The target was a bacterial DUF4406 domain-containing protein.

Target sequence: MKIYIAGKITKCLNFKAKFGAAEEKLCAEGHIVMNPAVLPGRFDFDDYMHICYAMIDVCDAVYFLDNWQDSRGAKLEMEYSIASGKMVLFEAMQAENLGNMMI

Starting antibody Fv, with VH and VL each numbered sequentially: VH: QVQLQESGPGLVKPSETLSLTCSVSGGSIKFAKLTWIRQPPGKGLEWVGYIESSGFTNYNPSLKSRITISVAPSKNHFSLELTSMTAADTAVYYCARREQKDGKYKEYWGQGTLVTVSS VL: DIVMTQSPVSLPVTPGEPASISCNSSQSLLRRNGRSGLDWYLQKPGQSPKLMIYLASRRDFGVPDRFSGSGSGTDFTLKISRVEAEDVGVYYCMQDLGGTWTFGPGTRVDIK

A model of the two together, with the target as the first chain:
Amino acid sequence: MKIYIAGKITKCLNFKAKFGAAEEKLCAEGHIVMNPAVLPGRFDFDDYMHICYAMIDVCDAVYFLDNWQDSRGAKLEMEYSIASGKMVLFEAMQAENLGNMMI
Amino acid sequence: QVQLQESGPGLVKPSETLSLTCSVSGGSIKFAKLTWIRQPPGKGLEWVGYIESSGFTNYNPSLKSRITISVAPSKNHFSLELTSMTAADTAVYYCARREQKDGKYKEYWGQGTLVTVSS
Amino acid sequence: DIVMTQSPVSLPVTPGEPASISCNSSQSLLRRNGRSGLDWYLQKPGQSPKLMIYLASRRDFGVPDRFSGSGSGTDFTLKISRVEAEDVGVYYCMQDLGGTWTFGPGTRVDIK
Repeated sequence: MKIYIAGKITKCLNFKAKFGAAEEKLCAEGHIVMNPAVLPGRFDFDDYMHICYAMIDVCDAVYFLDNWQDSRGAKLEMEYSIASGKMVLFEAMQAENLGNMMI
Repeated sequence: QVQLQESGPGLVKPSETLSLTCSVSGGSIKFAKLTWIRQPPGKGLEWVGYIESSGFTNYNPSLKSRITISVAPSKNHFSLELTSMTAADTAVYYCARREQKDGKYKEYWGQGTLVTVSS
Repeated sequence: DIVMTQSPVSLPVTPGEPASISCNSSQSLLRRNGRSGLDWYLQKPGQSPKLMIYLASRRDFGVPDRFSGSGSGTDFTLKISRVEAEDVGVYYCMQDLGGTWTFGPGTRVDIK
């Protein structure tokens, strides 16, 4: 699939590493990955959203990092992905999911 | 060839919970919208909801408080629970799988199963 | 909530003649990329529904080219260029704006 990565960039010190790790995982699974963390800095919010919506438009799915709910941009991308009929994927939650997996 | 099969009780008492399972063969449930649709006898189609294998769900707002859709990835199944059944819930229940890739859809439906709500 | 309407309610046809079915939504189904989230289904007698047209105008795999979809935004049309006996059944439009799906009330197509 073609997959766009959504997550927190603003006020996230390690965002390039988090997006990069997700990209590596998804590429290893045989997907084509659209990683917005490679975009240059210093564009305003509206310009980033315009570019990112176009990236989502050409993808099959959007993969949400576990910090996505702390990001205004990622929350808007969630709404946009649903409205555009895209598949919604989530990064696995770590500690909270271990109890469920042991059943 | 992908095939879907609904299974569950054909008769449910009022106020009880309907539980249906959709078995998928010939293809994975991953990367798809795993959907329930119902059709009261002689009436039109009504969407119940869908789940994606990630656990992401979307439900019909008119039914939302009564619906639980879940996946069992290890069994390649997904299921519907609909609580507080009434006569208005008597319908043929279909499961369906929609995959989309490169802007193209692939969609498969089960044969449907009649669920009757009666005393 | 989005209200879907279809016309006509019932459409008697003669084999070999064209047919046209309309679908209207109470809100625009137009997406940013210029596509509309509108699908068409056919339910033949005694069968499960089958996807015919998606994104207003794209034919599903195996759907004959006598079926075509058109329209954008709020008004959509399904056309059959030459009706065949196997085309009888109920045609439903469906919208998926906002992630929830709504079917239209259906148009019954029968041979005269």

Every effect described here was judged from a modelled interface, so structures and outcomes alike were computed, not measured.

## Trial 1: VH E52P

VH E52P was evaluated, and this binder was predicted to bind far more weakly than the starting design. VH Glu52, in CDR-H2, had rested against target Met87 and Val88 and hydrogen-bonded to the Val88 backbone. The variant could not be placed reliably on the target. Proline lacks a polar side chain and restricts the backbone, and either property may have been responsible.

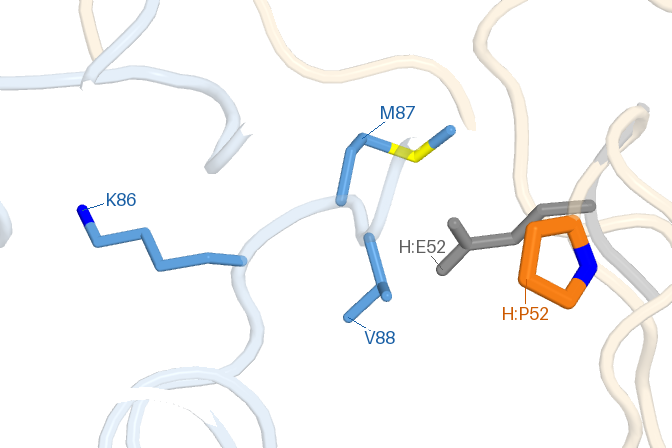
VH E52P laid onto the earlier pose, with the old side chain gray, the new one orange, and target Lys86, Met87 and Val88 blue. Here and below, any dashes link polar atoms that lie close in one sampled model; the discussion ignores those that don't recur across predictions.

## Trial 2: VH F56L

Applied to this binder, VH F56L was predicted to be about neutral and was not kept. VH Phe56, in CDR-H2, had covered a hydrophobic patch of target Ile82, Val88 and Phe90. Leucine retained Ile82 and Val88 while VH Ser54 picked up Phe90. VH Lys33 also gained a hydrogen bond to the target Lys86 backbone, and VH Gln100 lost its bond to target Gly85. These shifts may have balanced out.

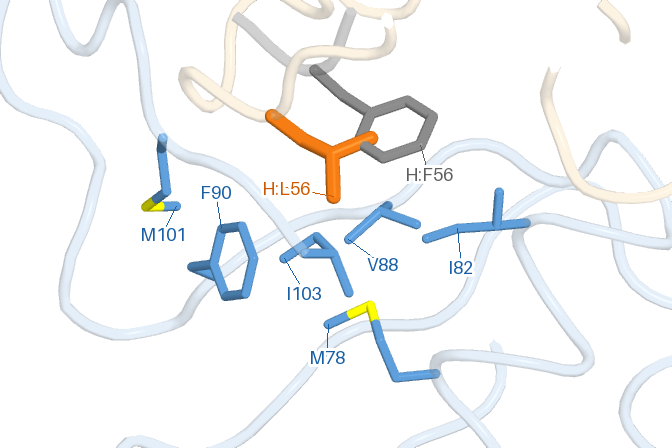
VH F56L with target Ile82, Val88 and Phe90.

## Trial 3: VH D102W

The VH D102W substitution seemed to hurt predicted binding badly. VH Asp102, in CDR-H3, had formed a salt bridge with target Lys2 and a backbone hydrogen bond to target Asp60, despite the aspartates' like charges. Tryptophan gave no dependable model of the complex, perhaps because it removed the charge, added bulk, or both.

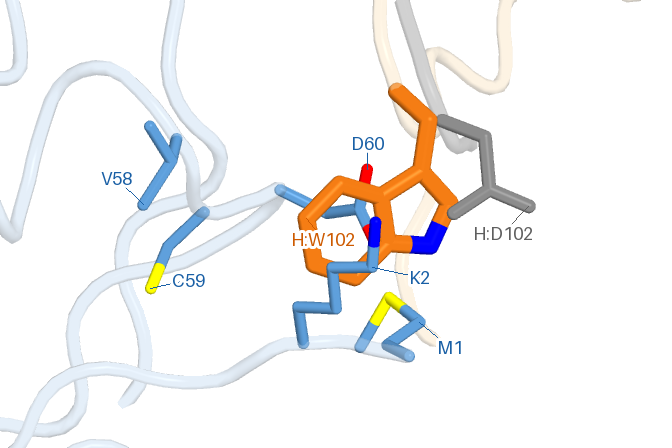
VH D102W laid onto the earlier pose, near target Met1, Lys2 and Asp60.

## Trial 4: VH N58I

Carrying VH N58I, the binder was expected to attach more firmly, and it became the working design. VH Asn58, in CDR-H2, had only grazed target Ile82, whereas isoleucine settled against target Gly99. Glycine leaves its backbone exposed, which plausibly offered a surface for the branched nonpolar side chain to cover.

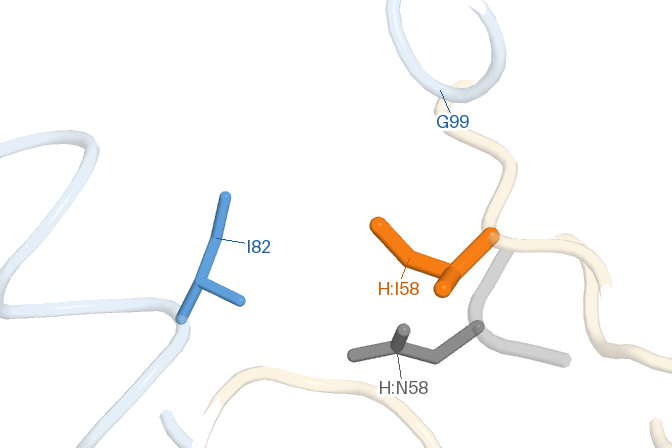
VH N58I with target Ile82 and Gly99.

## Trial 5: VH F31I

The modelled complex bearing VH F31I was likely looser than that of the working design. VH Phe31, in CDR-H1, had lain against target Met1, His31 and Leu89. Isoleucine kept Met1 and reached Met87 but gave up His31 and Leu89, suggesting that a broad ring spanned this patch better.

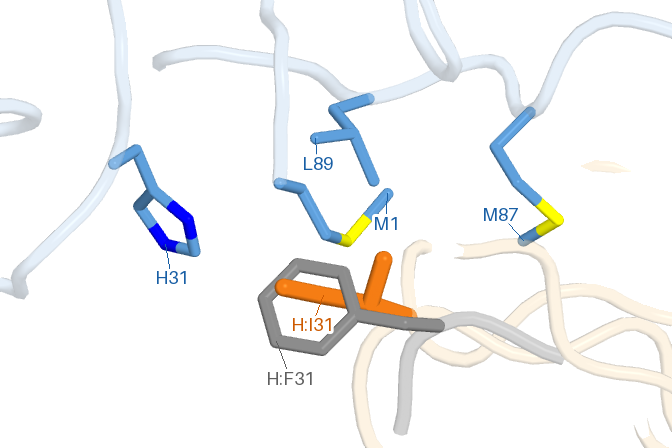
VH F31I with target Met1, His31, Met87 and Leu89.

## Trial 6: VL L97G

In terms of predicted binding, VL L97G was an improvement, and it joined the working design. This CDR-L3 position only brushed target Ala83 before and after, and elsewhere VH Glu52 lost its packing against target Val88. The contacts did not explain the gain.

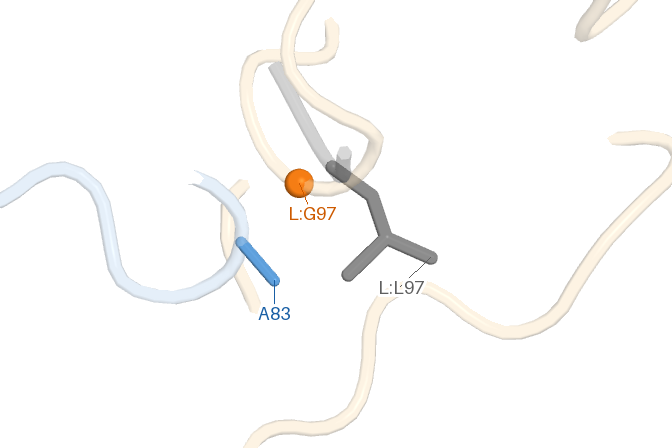
VL L97G with target Ala83.

## Trial 7: VL R31D

When VL R31D was evaluated, computed binding was far weaker than for the working design. VL Arg31, in CDR-L1, had leaned on target Ser84 and hydrogen-bonded to its backbone. With aspartate, the binder's placement became uncertain. A short acidic side chain probably could not replace arginine's reach or its ability to donate hydrogen bonds.

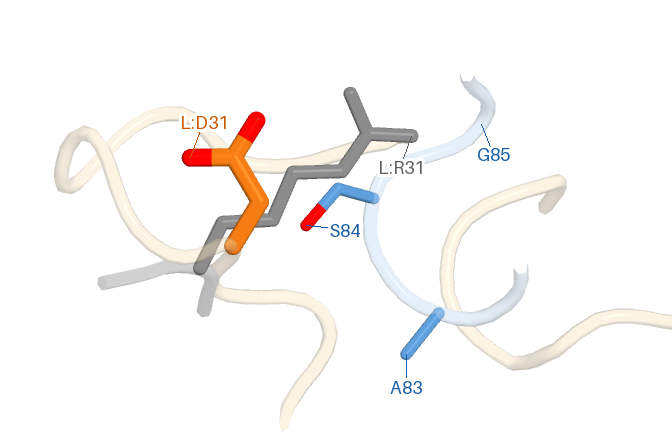
VL R31D laid onto the earlier pose, near target Ala83, Ser84 and Gly85.

## Trial 8: VH D102Y

Applied to the working design, VH D102Y was predicted to be highly detrimental. VH Asp102 had still engaged target Lys2 and Asp60, and tyrosine, like tryptophan, left no trustworthy bound arrangement. Both replacements were large and uncharged, so crowding could not be separated from loss of the salt bridge.

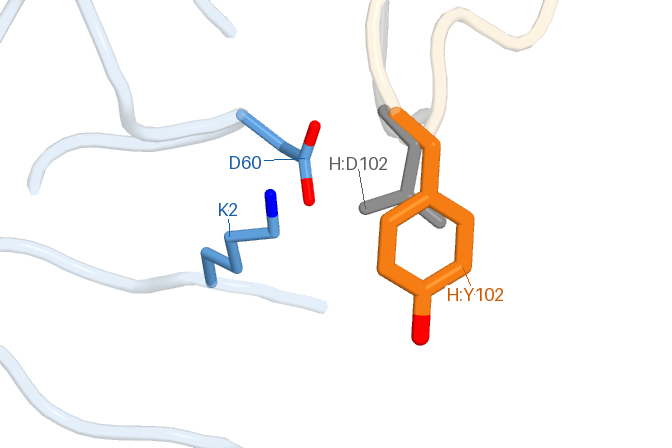
VH D102Y laid onto the earlier pose, near target Lys2 and Asp60.

## Trial 9: VL R32L

The VL R32L substitution appeared to do great harm to modelled binding. VL Arg32, in CDR-L1, had hydrogen-bonded to target His50 and lain against Tyr53 and Tyr80. No reliable complex emerged with leucine. Its branched nonpolar side chain may have fitted poorly at this partly polar site.

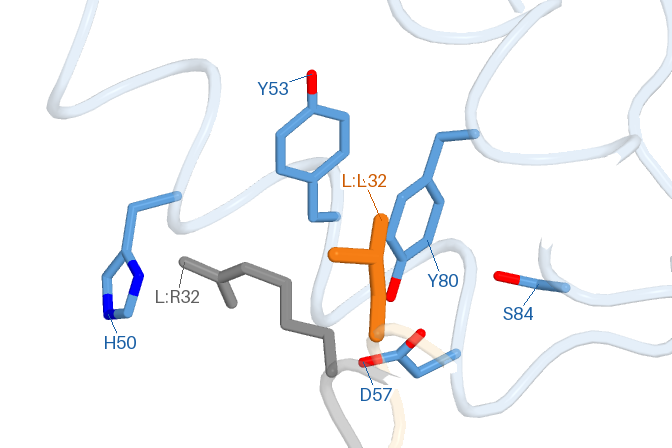
VL R32L laid onto the earlier pose, near target His50, Tyr53, Asp57 and Tyr80.

## Trial 10: VL R32D

Carrying VL R32D, the binder was expected to attach far less firmly. Where arginine had met target His50, Tyr53 and Tyr80, aspartate yielded no dependable contacts to inspect. Repulsion from target Asp57, which had formed a salt bridge with VL Arg32 in the starting design, was a plausible cause.

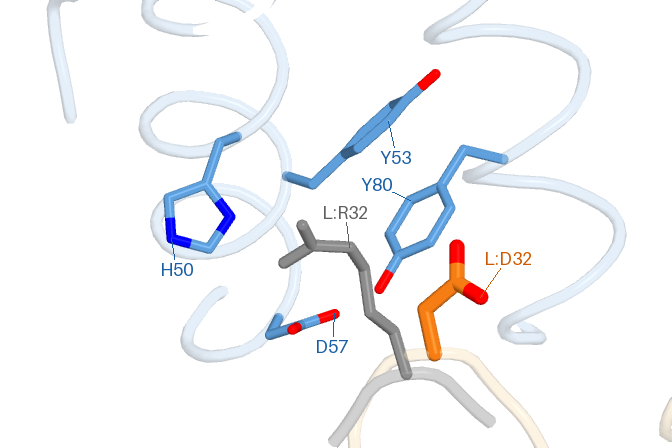
VL R32D laid onto the earlier pose, near target His50, Tyr53, Asp57 and Tyr80.

## Trial 11: VH E52Q

The predicted complex bearing VH E52Q was likely tighter, and the substitution entered the working design. Like glutamate, glutamine lay against target Met87 and hydrogen-bonded to the Val88 backbone. Elsewhere, VH Lys101 lost contact with target Met1. The contacts alone did not account for the gain, although a neutral amide may be easier to bury than a carboxylate and can donate hydrogen bonds as well as accept them.

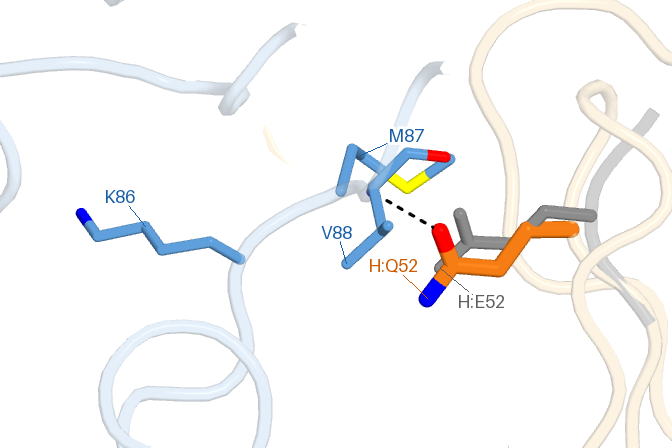
VH E52Q with target Lys86, Met87 and Val88.

## Trial 12: VH A32T

For computed binding, VH A32T was neither a clear gain nor a clear loss, and it was not kept. Alanine and threonine both merely skimmed target Met87 from CDR-H1, so the added hydroxyl and methyl groups apparently found little to engage.

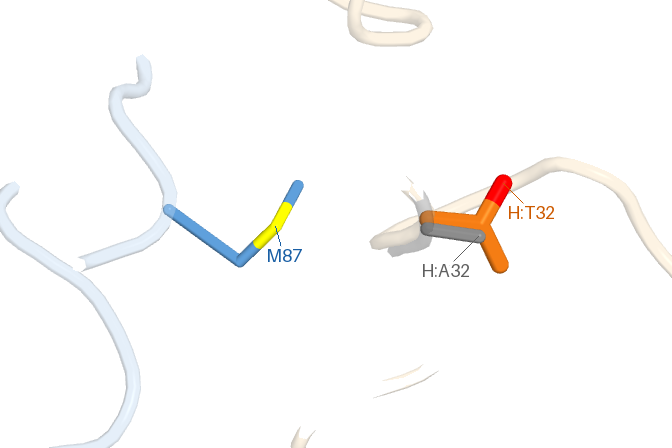
VH A32T with target Met87.

## Trial 13: VH F56M

VH F56M was evaluated and predicted to bind far more weakly than the working design. By now VH Phe56 touched target Leu98 and Gly99 as well as Ile82, Val88 and Phe90. Methionine lost Ile82 and Gly99. Its neighbours also let go: VH Ile58 left target Gly99, and VH Thr57 and Tyr59 lost hydrogen bonds to target Glu96 and Asn100, respectively. New contacts of VH Ser54 with target Phe90, and of VH Pro61 and Lys64 with target Ile103, evidently did not compensate.

Leucine had kept Ile82 and been tolerated, though in an earlier design. Shape may therefore have mattered more here than hydrophobicity alone.

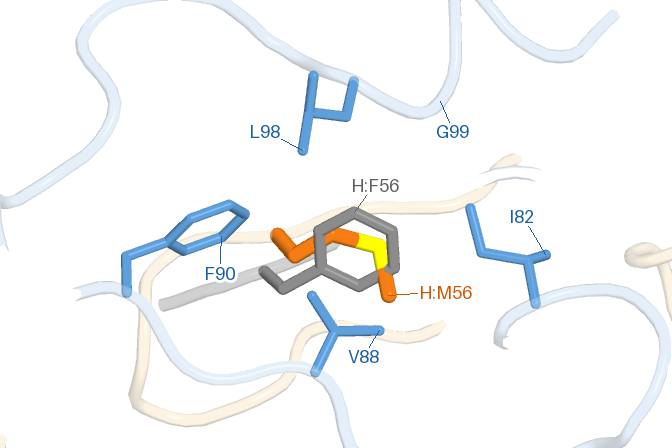
VH F56M with target Ile82, Val88, Phe90, Leu98 and Gly99.

## Trial 14: VH G103N

Applied to the working design, VH G103N was predicted to be roughly neutral and was set aside. Both glycine and asparagine at this CDR-H3 position made only marginal contact with target Asp60, so the amide seemingly added nothing useful.

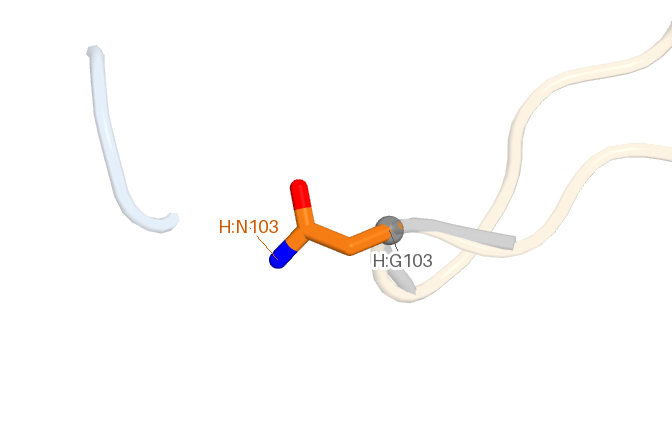
VH G103N, with no target residue close enough to be drawn.

## Trial 15: VL G99H

The VL G99H substitution seemed to hurt predicted binding. VL Gly99, in CDR-L3, had scarcely reached target Ile82 and Ile103, while histidine pressed against them. More contact was thus no guarantee of benefit. A polar ring may have suited these hydrocarbon side chains poorly, or the loop may have needed glycine's flexibility.

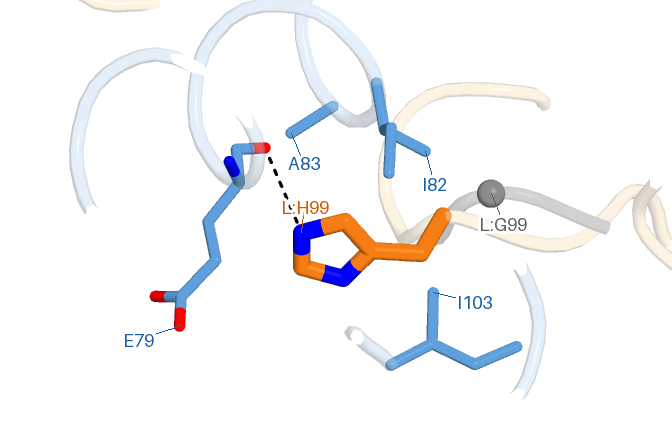
VL G99H with target Glu79, Ile82, Ala83 and Ile103.

## Trial 16: VL R32G

Carrying VL R32G, the binder was expected to attach about as firmly as before, and the working design stayed unchanged. Glycine gave up arginine's hydrogen bond to target His50 and its packing against Tyr53 and Tyr80, only grazing Asp57 and Tyr80. Those interactions therefore looked dispensable. The large losses with leucine and aspartate probably arose from what those side chains introduced.

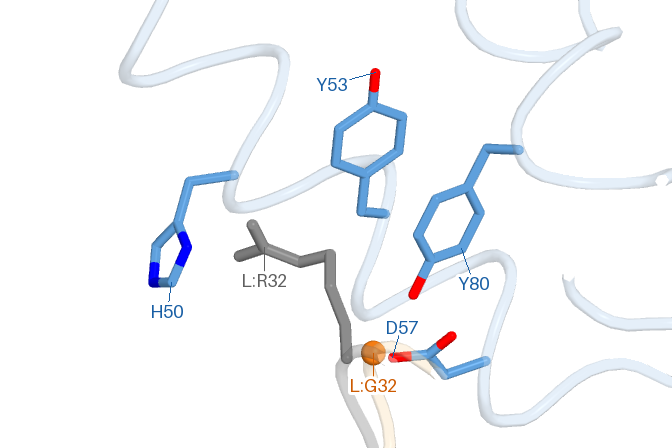
VL R32G with target His50, Tyr53, Asp57 and Tyr80.

## The resulting design

The best design combined VH N58I, VL L97G and VH E52Q. Its interface was modelled with confidence, and it was predicted to bind far better than the starting design.

Final sequence: VH: QVQLQESGPGLVKPSETLSLTCSVSGGSIKFAKLTWIRQPPGKGLEWVGYIQSSGFTIYNPSLKSRITISVAPSKNHFSLELTSMTAADTAVYYCARREQKDGKYKEYWGQGTLVTVSS VL: DIVMTQSPVSLPVTPGEPASISCNSSQSLLRRNGRSGLDWYLQKPGQSPKLMIYLASRRDFGVPDRFSGSGSGTDFTLKISRVEAEDVGVYYCMQDGGGTWTFGPGTRVDIK

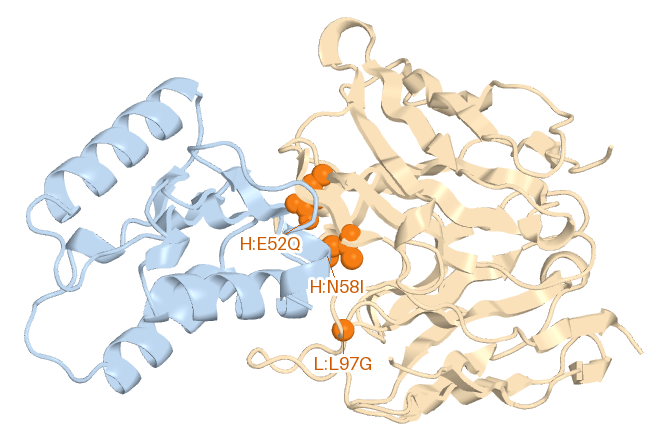
The whole final complex, with the target pale blue, the binder pale orange, and the side chains that differ from the start as orange spheres.

## What this target wanted

The predictions favored well-shaped nonpolar cover for the target's hydrophobic surfaces: phenylalanine at VH 31 over target Met1 and Leu89, phenylalanine at VH 56 over target Ile82, Val88 and Phe90 (leucine sufficed in the starting design), and isoleucine at VH 58 against target Gly99 and Ile103. Among polar contacts, they favored a neutral amide at VH 52 for the target Val88 backbone, aspartate at VH 102 opposite target Lys2, and arginine at VL 31 for the target Ser84 backbone. Glycine was preferred at VL 97 and VL 99, while VL 32 accepted arginine or glycine.

The predictions disfavored proline at VH 52, isoleucine at VH 31, methionine at VH 56, large aromatics at VH 102, histidine at VL 99, leucine at VL 32, and aspartate at either VL 31 or VL 32.